The target is an HTH cro/C1-type domain-containing protein from Bacillota, possibly a single domain of it.

Target sequence: MTDTLEIKKIIRMKGFTLDTLSKKIGISRTSLSYKINNIVEFNAQEIKHIQKILELSNEQRDHIFFAEAVDK

Starting antibody Fv, numbered sequentially along each chain: VH: QVQLVQSGAEVKKPGSSVKVSCKASGGIISSLAISWVRQAPGQGLEWMGWIISSLGMTNYAQKFQGRVIITADESSNTAYMELNSLKSEDTAVYYCAKARQLSRRGSSSSRIFALEIWGQGTMVTVSS VL: DIVLTQTPLSLPVSLGDQASISCRSSQSYVDSNGNSRLHWYLQKPGQSPKLLIYKTSNRYSGVPDRFSGSGSGTDFTLKISRVEAEDLGVYFCSQMDDYAKITFGAGTKLELK

This is the structural model for those sequences.
């Protein structure tokens, strides 16, 4: 699961908007918003690409994208 | 376990509207991702839209955009699907279904995928 | 839009046969582990659909182990190792796109010869 608040904070701190980040990743802004909000999943290539663009360490990547999930 | 119970069969005239209800038990409707899916006689399944009311989100299939309204009422623990400007081709069984959901602990965000719990269906017949 | 193509549309079997149903998607949607958002449902006559398999290969609770799902990319298969009478009905594949919109295949009717 994605830590929605943390990734949004880092996006803003690195000077991106959802619009500019989505263009760099090669997906629509709507698709990026849905993935950040956990409605649909990121794939592995998208996570790697975001990690590179936002300059995330492996620890930050794991904390952000692989947070523990519970059944609702 | 979540259960979904739908309102009874309806017979409607062309040009009118129908509002089908879907009452949840064993769960809180506002936290559930509820889809509406219809099936015309002898035909396959057709997704119409979903709602996650705790997130303030709805999503409609393009075919139904402008004709369908999906809502949820927390006080009655009930979701609704309203289809306007009915035509004979809208004759179908209408299902509500709850998606399987995962969330992060302490978060309102929700991953949704397969439709795991289905209502019993509501037959809507549109005839002149 | 996603197109899901199921084959065959009708599958006549004898009880005890192995059955195999194909679903091909016009586009691939996978998670970080490579598992696709592809799901399988069974609708028995006069009943609501029931979830069988979610995310390519995960059996839903209460689904017998004679059901298995597999596939990758755009090509997916549902297999039944030994068909029983309660397995008869229509099988639908389904997928969600990146806009969280759902598509169903046209269905495969599993029926007695």
């Amino acid at each position: 699961m994605t830590d929605t608040l943390e990734i949004k904070k880092i996006i803003r701190m690195k000077g991106f908007t959802l619009d500019t980040l989505s263009k760099k990743i090669g997906i629509s802004r709507t698709s990026l918003s849905y993935k950040i909000n956990n409605i649909v999943e990121f794939n592995a290539q998208e996570i790697k690409h975001i990690q590179k663009i936002l300059e995330l360490s492996n620890e930050q990547r794991d904390h952000i994208f692989f947070a523990e999930a519970v059944d609702k | 376990q979540v259960q979904l119970v739908q309102s009874g069969a309806e017979v409607k005239k062309p040009g009118s509207s129908v509002k089908v209800s879907c009452k949840a038990s064993g769960g809180i409707i506002s936290s559930l991702a509820i889809s509406w899916v219809r099936q015309a006689p002898g035909q396959g399944l057709e997704w119409m839209g979903w709602i996650i009311s705790s997130l303030g989100m709805t999503n409609y299939a393009q075919k139904f955009q402008g004709r369908v309204i999906i809502t949820a009422d927390e006080s009655s623990n009930t979701a609704y699907m309203e289809l306007n400007s009915l035509k004979s081709e809208d004759t179908a069984v209408y299902y509500c279904a709850k998606a399987r959901q995962l969330s992060r602990r302490g978060s309102s965000s929700s991953r949704i995928f397969a439709l795991e719990i289905w209502g019993q269906g509501t037959m809507v017949t549109v005839s002149s | 839009d996603i197109v899901l193509t199921q084959t065959p549309l009708s599958l006549p079997v004898s009880l005890g046969d192995q059955a195999s149903i194909s679903c091909r998607s016009s586009q691939s949607y996978v998670d970080s582990n490579g598992n696709s958002r592809l799901h399988w449902y069974l609708q028995k006559p006069g009943q609501s659909p029931k979830l069988l398999i979610y995310k390519t290969s995960n059996r839903y609770s209460g689904v017998p182990d004679r059901f298995s799902g597999s596939g990758s990319g755009t090509d997916f298969t549902l297999k039944i190792s030994r068909v029983e009478a309660e397995d008869l009905g229509v099988y639908f594949c389904s997928q969600m796109d990146d806009y969280a919109k759902i598509t169903f295949g046209a269905g495969t009717k599993l029926e007695l010869k």

Every structure and every effect on binding here is a computer prediction, not a measurement.

## Variant 1: light-chain position 30

We begin in CDR-L1, with V to A at light-chain position 30, and predicted affinity stays about the same. The valine only grazes the target's F42 and N43, as does the alanine, so trimming it presumably gives up very little. The starting design remains the running best.

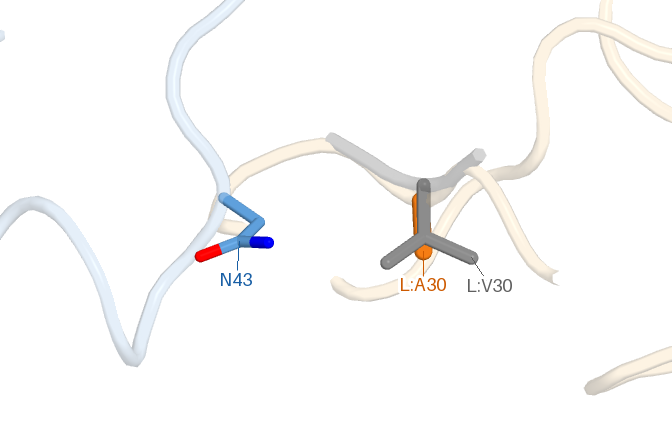
Light-chain V to A at position 30 beside target N43, with the old side chain in gray, the new one in orange and the target in blue. Each close-up shows one of several predicted models, with close polar atoms joined by dashes; the discussion ignores those that don't recur across predictions.

## Variant 2: heavy-chain position 100

Next comes R to F at heavy-chain position 100, in CDR-H3, which comes out level in the prediction. A positive charge gives way to an aromatic ring, but both side chains merely brush the target's D71. The arginine stays.

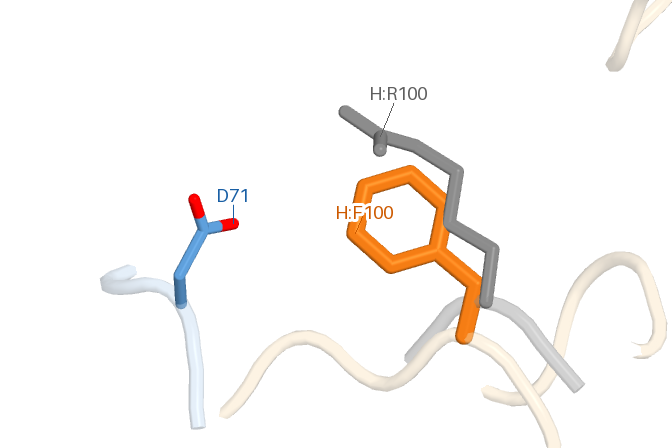
Heavy-chain R to F at position 100, with target D71.

## Variant 3: heavy-chain position 100

At the same site we try R to L at position 100, and the modelled interaction is about as strong as before. The leucine has no lasting contact with the target. Elsewhere, heavy-chain S107 settles against target L5 and heavy-chain S108 hydrogen-bonds to the backbone of target T2, while light-chain D98 loses its salt bridge to target K35. These shifts may cancel, and the running best is unchanged.

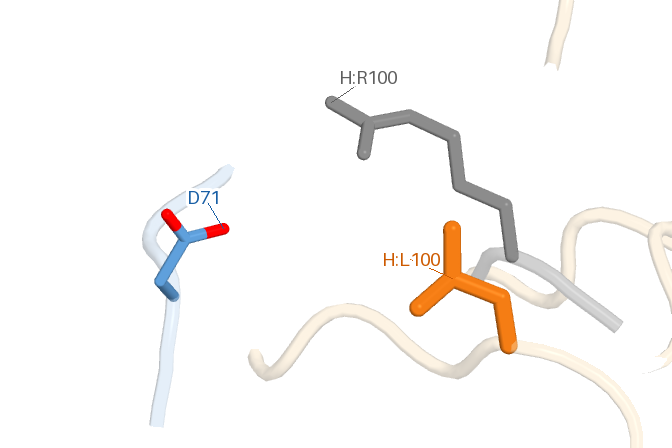
Heavy-chain R to L at position 100, with target D71.

## Variant 4: light-chain position 97

In CDR-L3, D to Y at light-chain position 97 is expected to hurt. The aspartate makes only glancing contact with target V40, and the tyrosine variant cannot be placed on the target with confidence. A bulky ring might disturb the loop, but the contacts cannot tell us. We keep the aspartate.

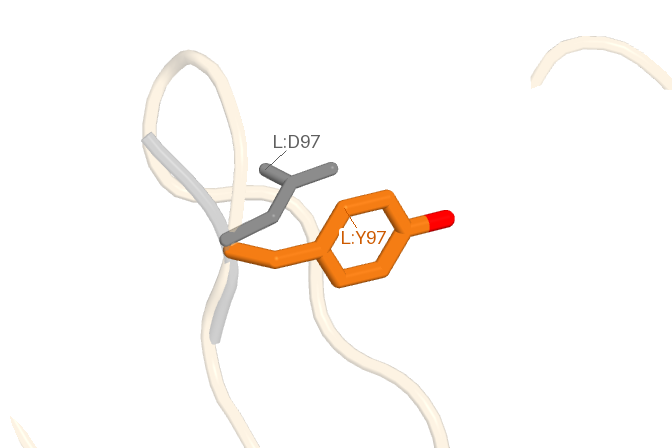
Light-chain D to Y at position 97, laid onto the earlier design's pose, with no target residue near enough to draw.

## Variant 5: light-chain position 98

One residue along, D to T at light-chain position 98 leaves predicted affinity roughly where it was. The aspartate forms a salt bridge with target K35, but also sits near the like-charged target E46. Threonine gives up both and just skims target V40, so perhaps the attraction and repulsion were offsetting each other. Light-chain S32 and M96 also lose their target contacts, while heavy-chain L55 reaches target N37. We do not carry this forward.

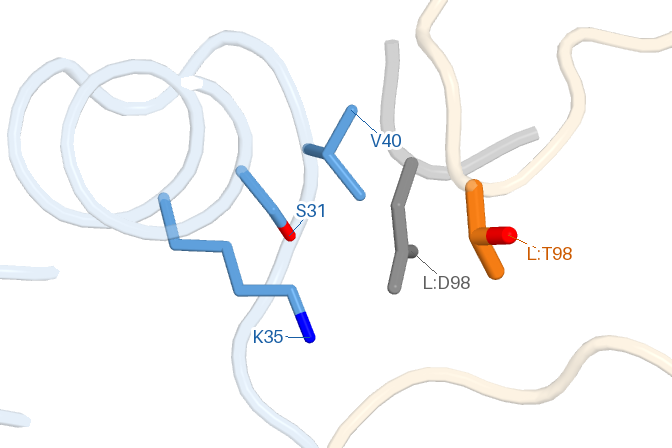
Light-chain D to T at position 98, with target S31, K35 and V40.

## Variant 6: heavy-chain position 102

Back in CDR-H3, L to G at heavy-chain position 102 is expected to make little difference. The leucine rests against target D71, whereas glycine hardly reaches target V70. A hydrophobic side chain is a poor partner for an aspartate, which may be why removing it costs so little. The running best keeps its leucine.

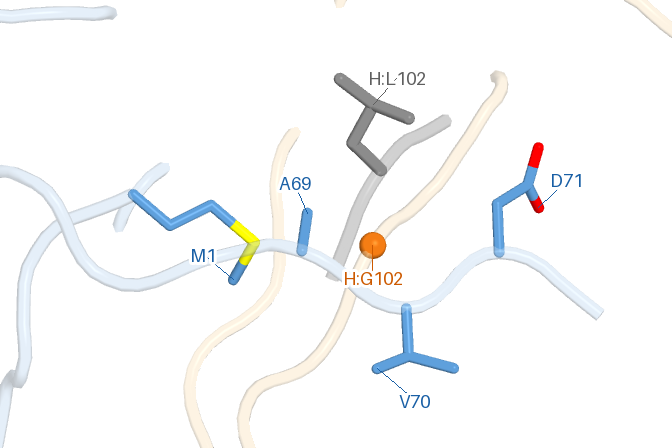
Heavy-chain L to G at position 102, with target M1, A69, V70 and D71.

## Variant 7: light-chain position 99

Now take Y to E at light-chain position 99, in CDR-L3. Predicted affinity increases by a large margin. The tyrosine hydrogen-bonds to target S28 and lies against both S28 and T30. Glutamate keeps the hydrogen bond and the T30 contact, and adds no new partner, so the contacts alone do not explain the size of the gain. One inference is that a charged acceptor suits this hydroxyl-bearing patch better than a ring does. This becomes the running best.

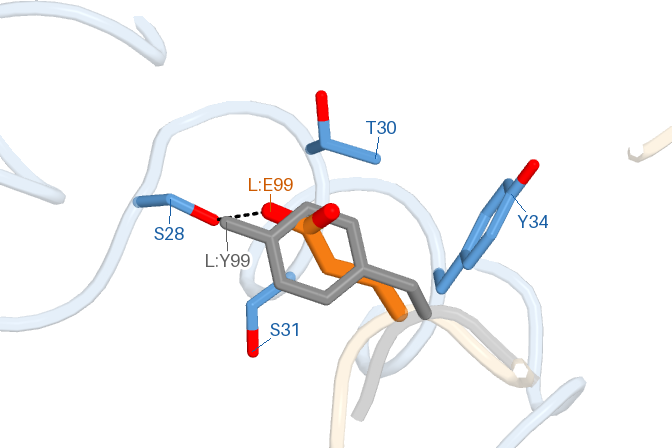
Light-chain Y to E at position 99, with target S28, T30, S31 and Y34.

## Variant 8: heavy-chain position 103

On that new background, S to R at heavy-chain position 103 neither gains nor loses in the prediction. The backbone-to-backbone hydrogen bond with target V70 survives. Arginine adds packing against V70, but brings its positive charge close to target K72, which may offset the benefit. Heavy-chain S31 also picks up a backbone hydrogen bond to that lysine. We stay with serine.

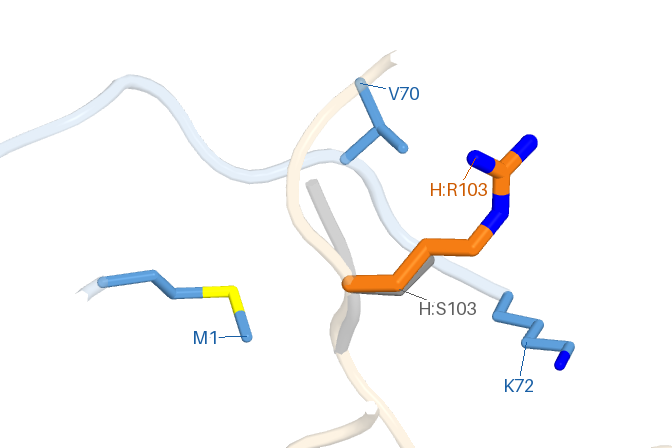
Heavy-chain S to R at position 103, with target M1, V70 and K72.

## Variant 9: heavy-chain position 103

Going smaller, with S to G at heavy-chain position 103, the modelled interaction again holds steady. Packing against target K72 disappears, though heavy-chain S108 and S109 now make backbone hydrogen bonds to it. Serine, arginine and glycine all keep the bond to target V70, suggesting that the backbone does the work here. The running best stands.

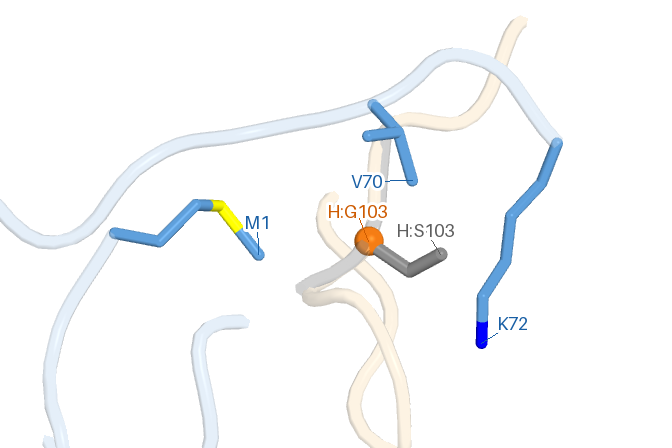
Heavy-chain S to G at position 103, with target M1, V70 and K72.

## Variant 10: heavy-chain position 110

Further along CDR-H3, S to K at heavy-chain position 110 has no clear effect on predicted affinity. The serine lightly touches target N37, N38, I39 and K72. With lysine, the backbone hydrogen-bonds to target I39 and heavy-chain R111 leans on target N38, but heavy-chain Q101 lets go of target K72. It looks like an even trade, and we leave it aside.

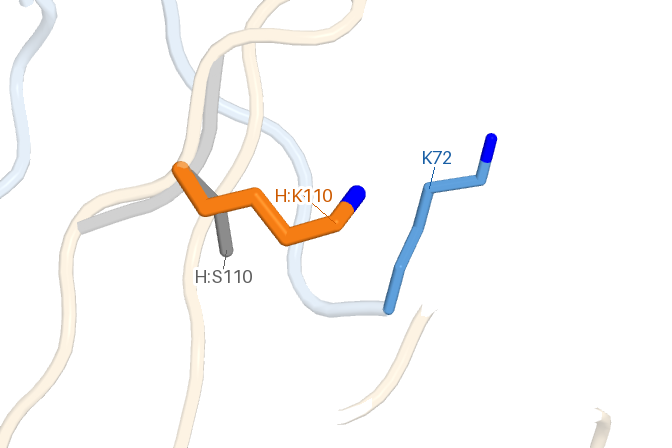
Heavy-chain S to K at position 110, with target K72.

## Variant 11: heavy-chain position 109

Next door, S to T at heavy-chain position 109 comes out about even in the prediction. Serine hydrogen-bonds to target N38, while threonine, with its extra methyl group, only brushes target N37 and N38. That bond apparently contributes little. The serine is retained.

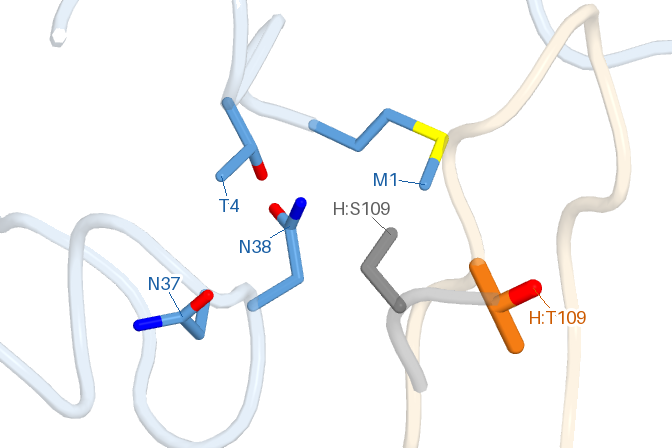
Heavy-chain S to T at position 109, with target M1, T4, N37 and N38.

## Variant 12: light-chain position 99

We return to CDR-L3 for E to Q at light-chain position 99, and the modelled interaction gets weaker. Glutamine loses the hydrogen bond to target S28 and the packing on T30, leaving only a faint touch on target Y34. Neighbouring light-chain D98 also loses its backbone hydrogen bond to target S31. Glutamine is nearly the same shape as glutamate but neutral, like tyrosine, so we can infer that the negative charge matters. Glutamate stays.

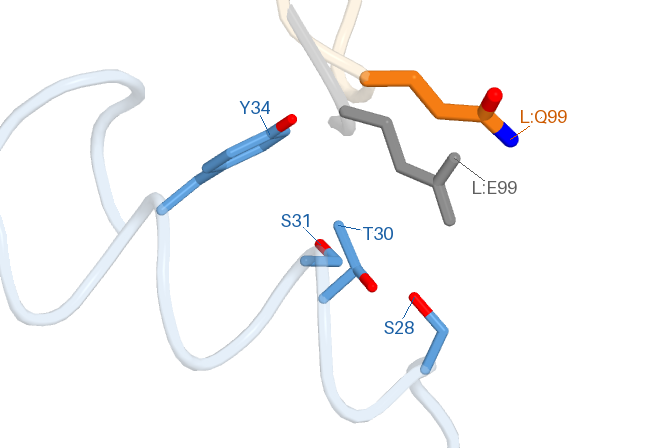
Light-chain E to Q at position 99, with target S28, T30, S31 and Y34.

## Variant 13: light-chain position 32

In CDR-L1, S to A at light-chain position 32 comes out ahead in the prediction. Both residues make a backbone-to-backbone hydrogen bond with target F42 and sit against target F66. Since the partners are unchanged, the likely explanation is chemical: a methyl group suits an aromatic neighbour better than a hydroxyl that must shed its water. The alanine joins the running best.

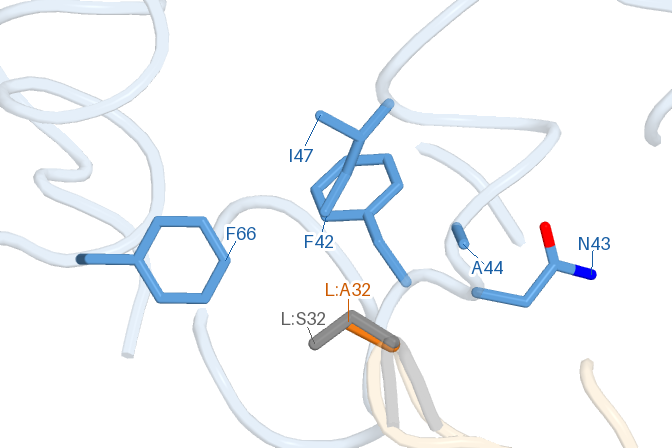
Light-chain S to A at position 32, with target F42, N43, A44, I47 and F66.

## Variant 14: heavy-chain position 111

What about R to Y at heavy-chain position 111, in CDR-H3? Predicted affinity increases. In the running best, the arginine scarcely engages target N38 and I39. Tyrosine makes a backbone-to-backbone hydrogen bond with N38 and packs against I39, which heavy-chain L55 now contacts too. An aromatic ring plausibly covers that hydrophobic isoleucine better than a flexible, charged side chain. We carry the tyrosine forward.

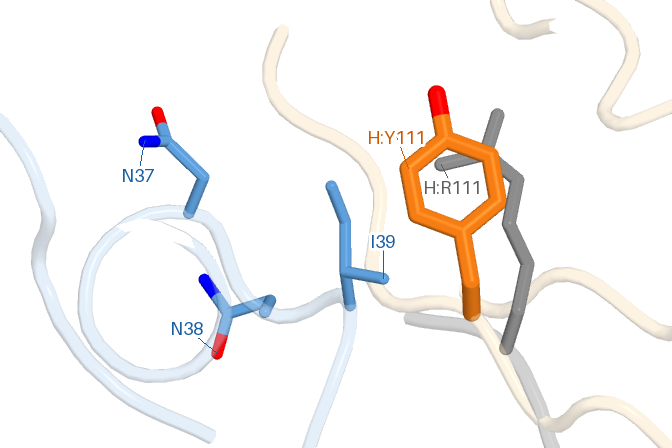
Heavy-chain R to Y at position 111, with target N37, N38 and I39.

## Variant 15: light-chain position 32

Revisiting CDR-L1, A to L at light-chain position 32 is expected to hurt a great deal. Leucine still meets target F66 and also reaches target N43 and I47, but the backbone hydrogen bond to target F42 is gone. Light-chain R37 loses its salt bridge and hydrogen bond to target E41, though light-chain E99 gains packing on target T30. The larger side chain probably pushes the loop away from the target. We keep alanine.

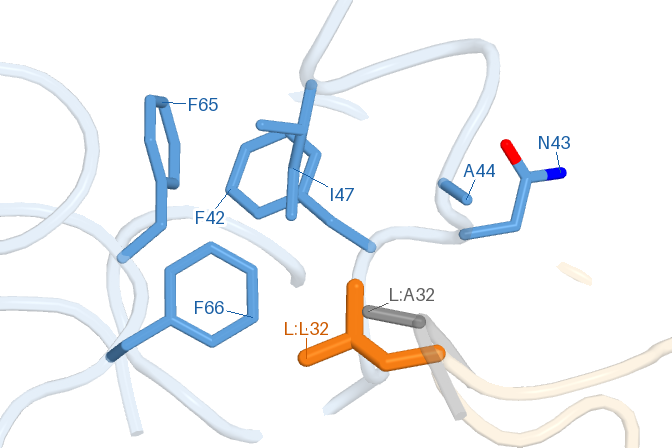
Light-chain A to L at position 32, with target F42, N43, A44, I47, F65 and F66.

## What this target wants

The best design overall carries light-chain Y to E at position 99, light-chain S to A at position 32, and heavy-chain R to Y at position 111. It comes out far ahead of the start in the prediction, with a confidently modelled interface.

Final sequence: VH: QVQLVQSGAEVKKPGSSVKVSCKASGGIISSLAISWVRQAPGQGLEWMGWIISSLGMTNYAQKFQGRVIITADESSNTAYMELNSLKSEDTAVYYCAKARQLSRRGSSSSYIFALEIWGQGTMVTVSS VL: DIVLTQTPLSLPVSLGDQASISCRSSQSYVDANGNSRLHWYLQKPGQSPKLLIYKTSNRYSGVPDRFSGSGSGTDFTLKISRVEAEDLGVYFCSQMDDEAKITFGAGTKLELK

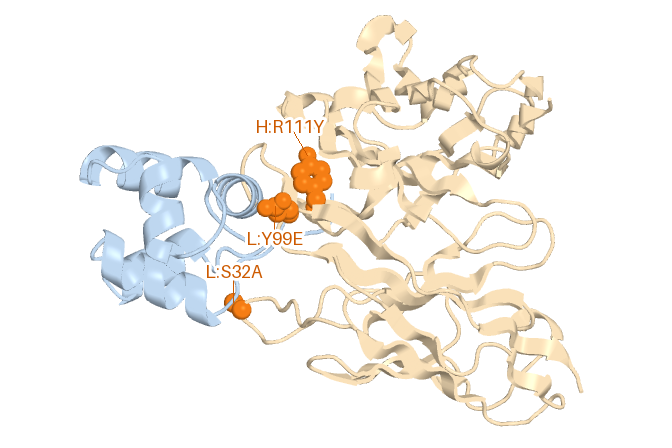
The whole final complex, with the target in pale blue, the binder in pale orange and the side chains that differ from the start as orange spheres.

The predictions favor hydrophobic and aromatic cover for target I39, supplied by heavy-chain W50, I52, L55, M57, Y111 and F113, with W50 and M57 also meeting target Y34. They favor glutamate at light-chain position 99, facing target S28. At light-chain position 32 they favor a small nonpolar residue that touches target F66 while preserving the backbone bond to target F42.

Around these sit salt bridges, from light-chain R37 and K55 to target E41, light-chain D98 to target K35, and heavy-chain R104 and R100 to target D3 and D71, respectively. Their individual worth is uncertain, since R37, K55 and R104 are never replaced, and D98 and R100 can be replaced on the starting design with little predicted effect. Heavy-chain positions 102, 103, 109 and 110 also tolerate the replacements tried.

What the predictions disfavor is bulk at light-chain position 32, a neutral tyrosine or glutamine at light-chain position 99, and, with less structural certainty, tyrosine at light-chain position 97.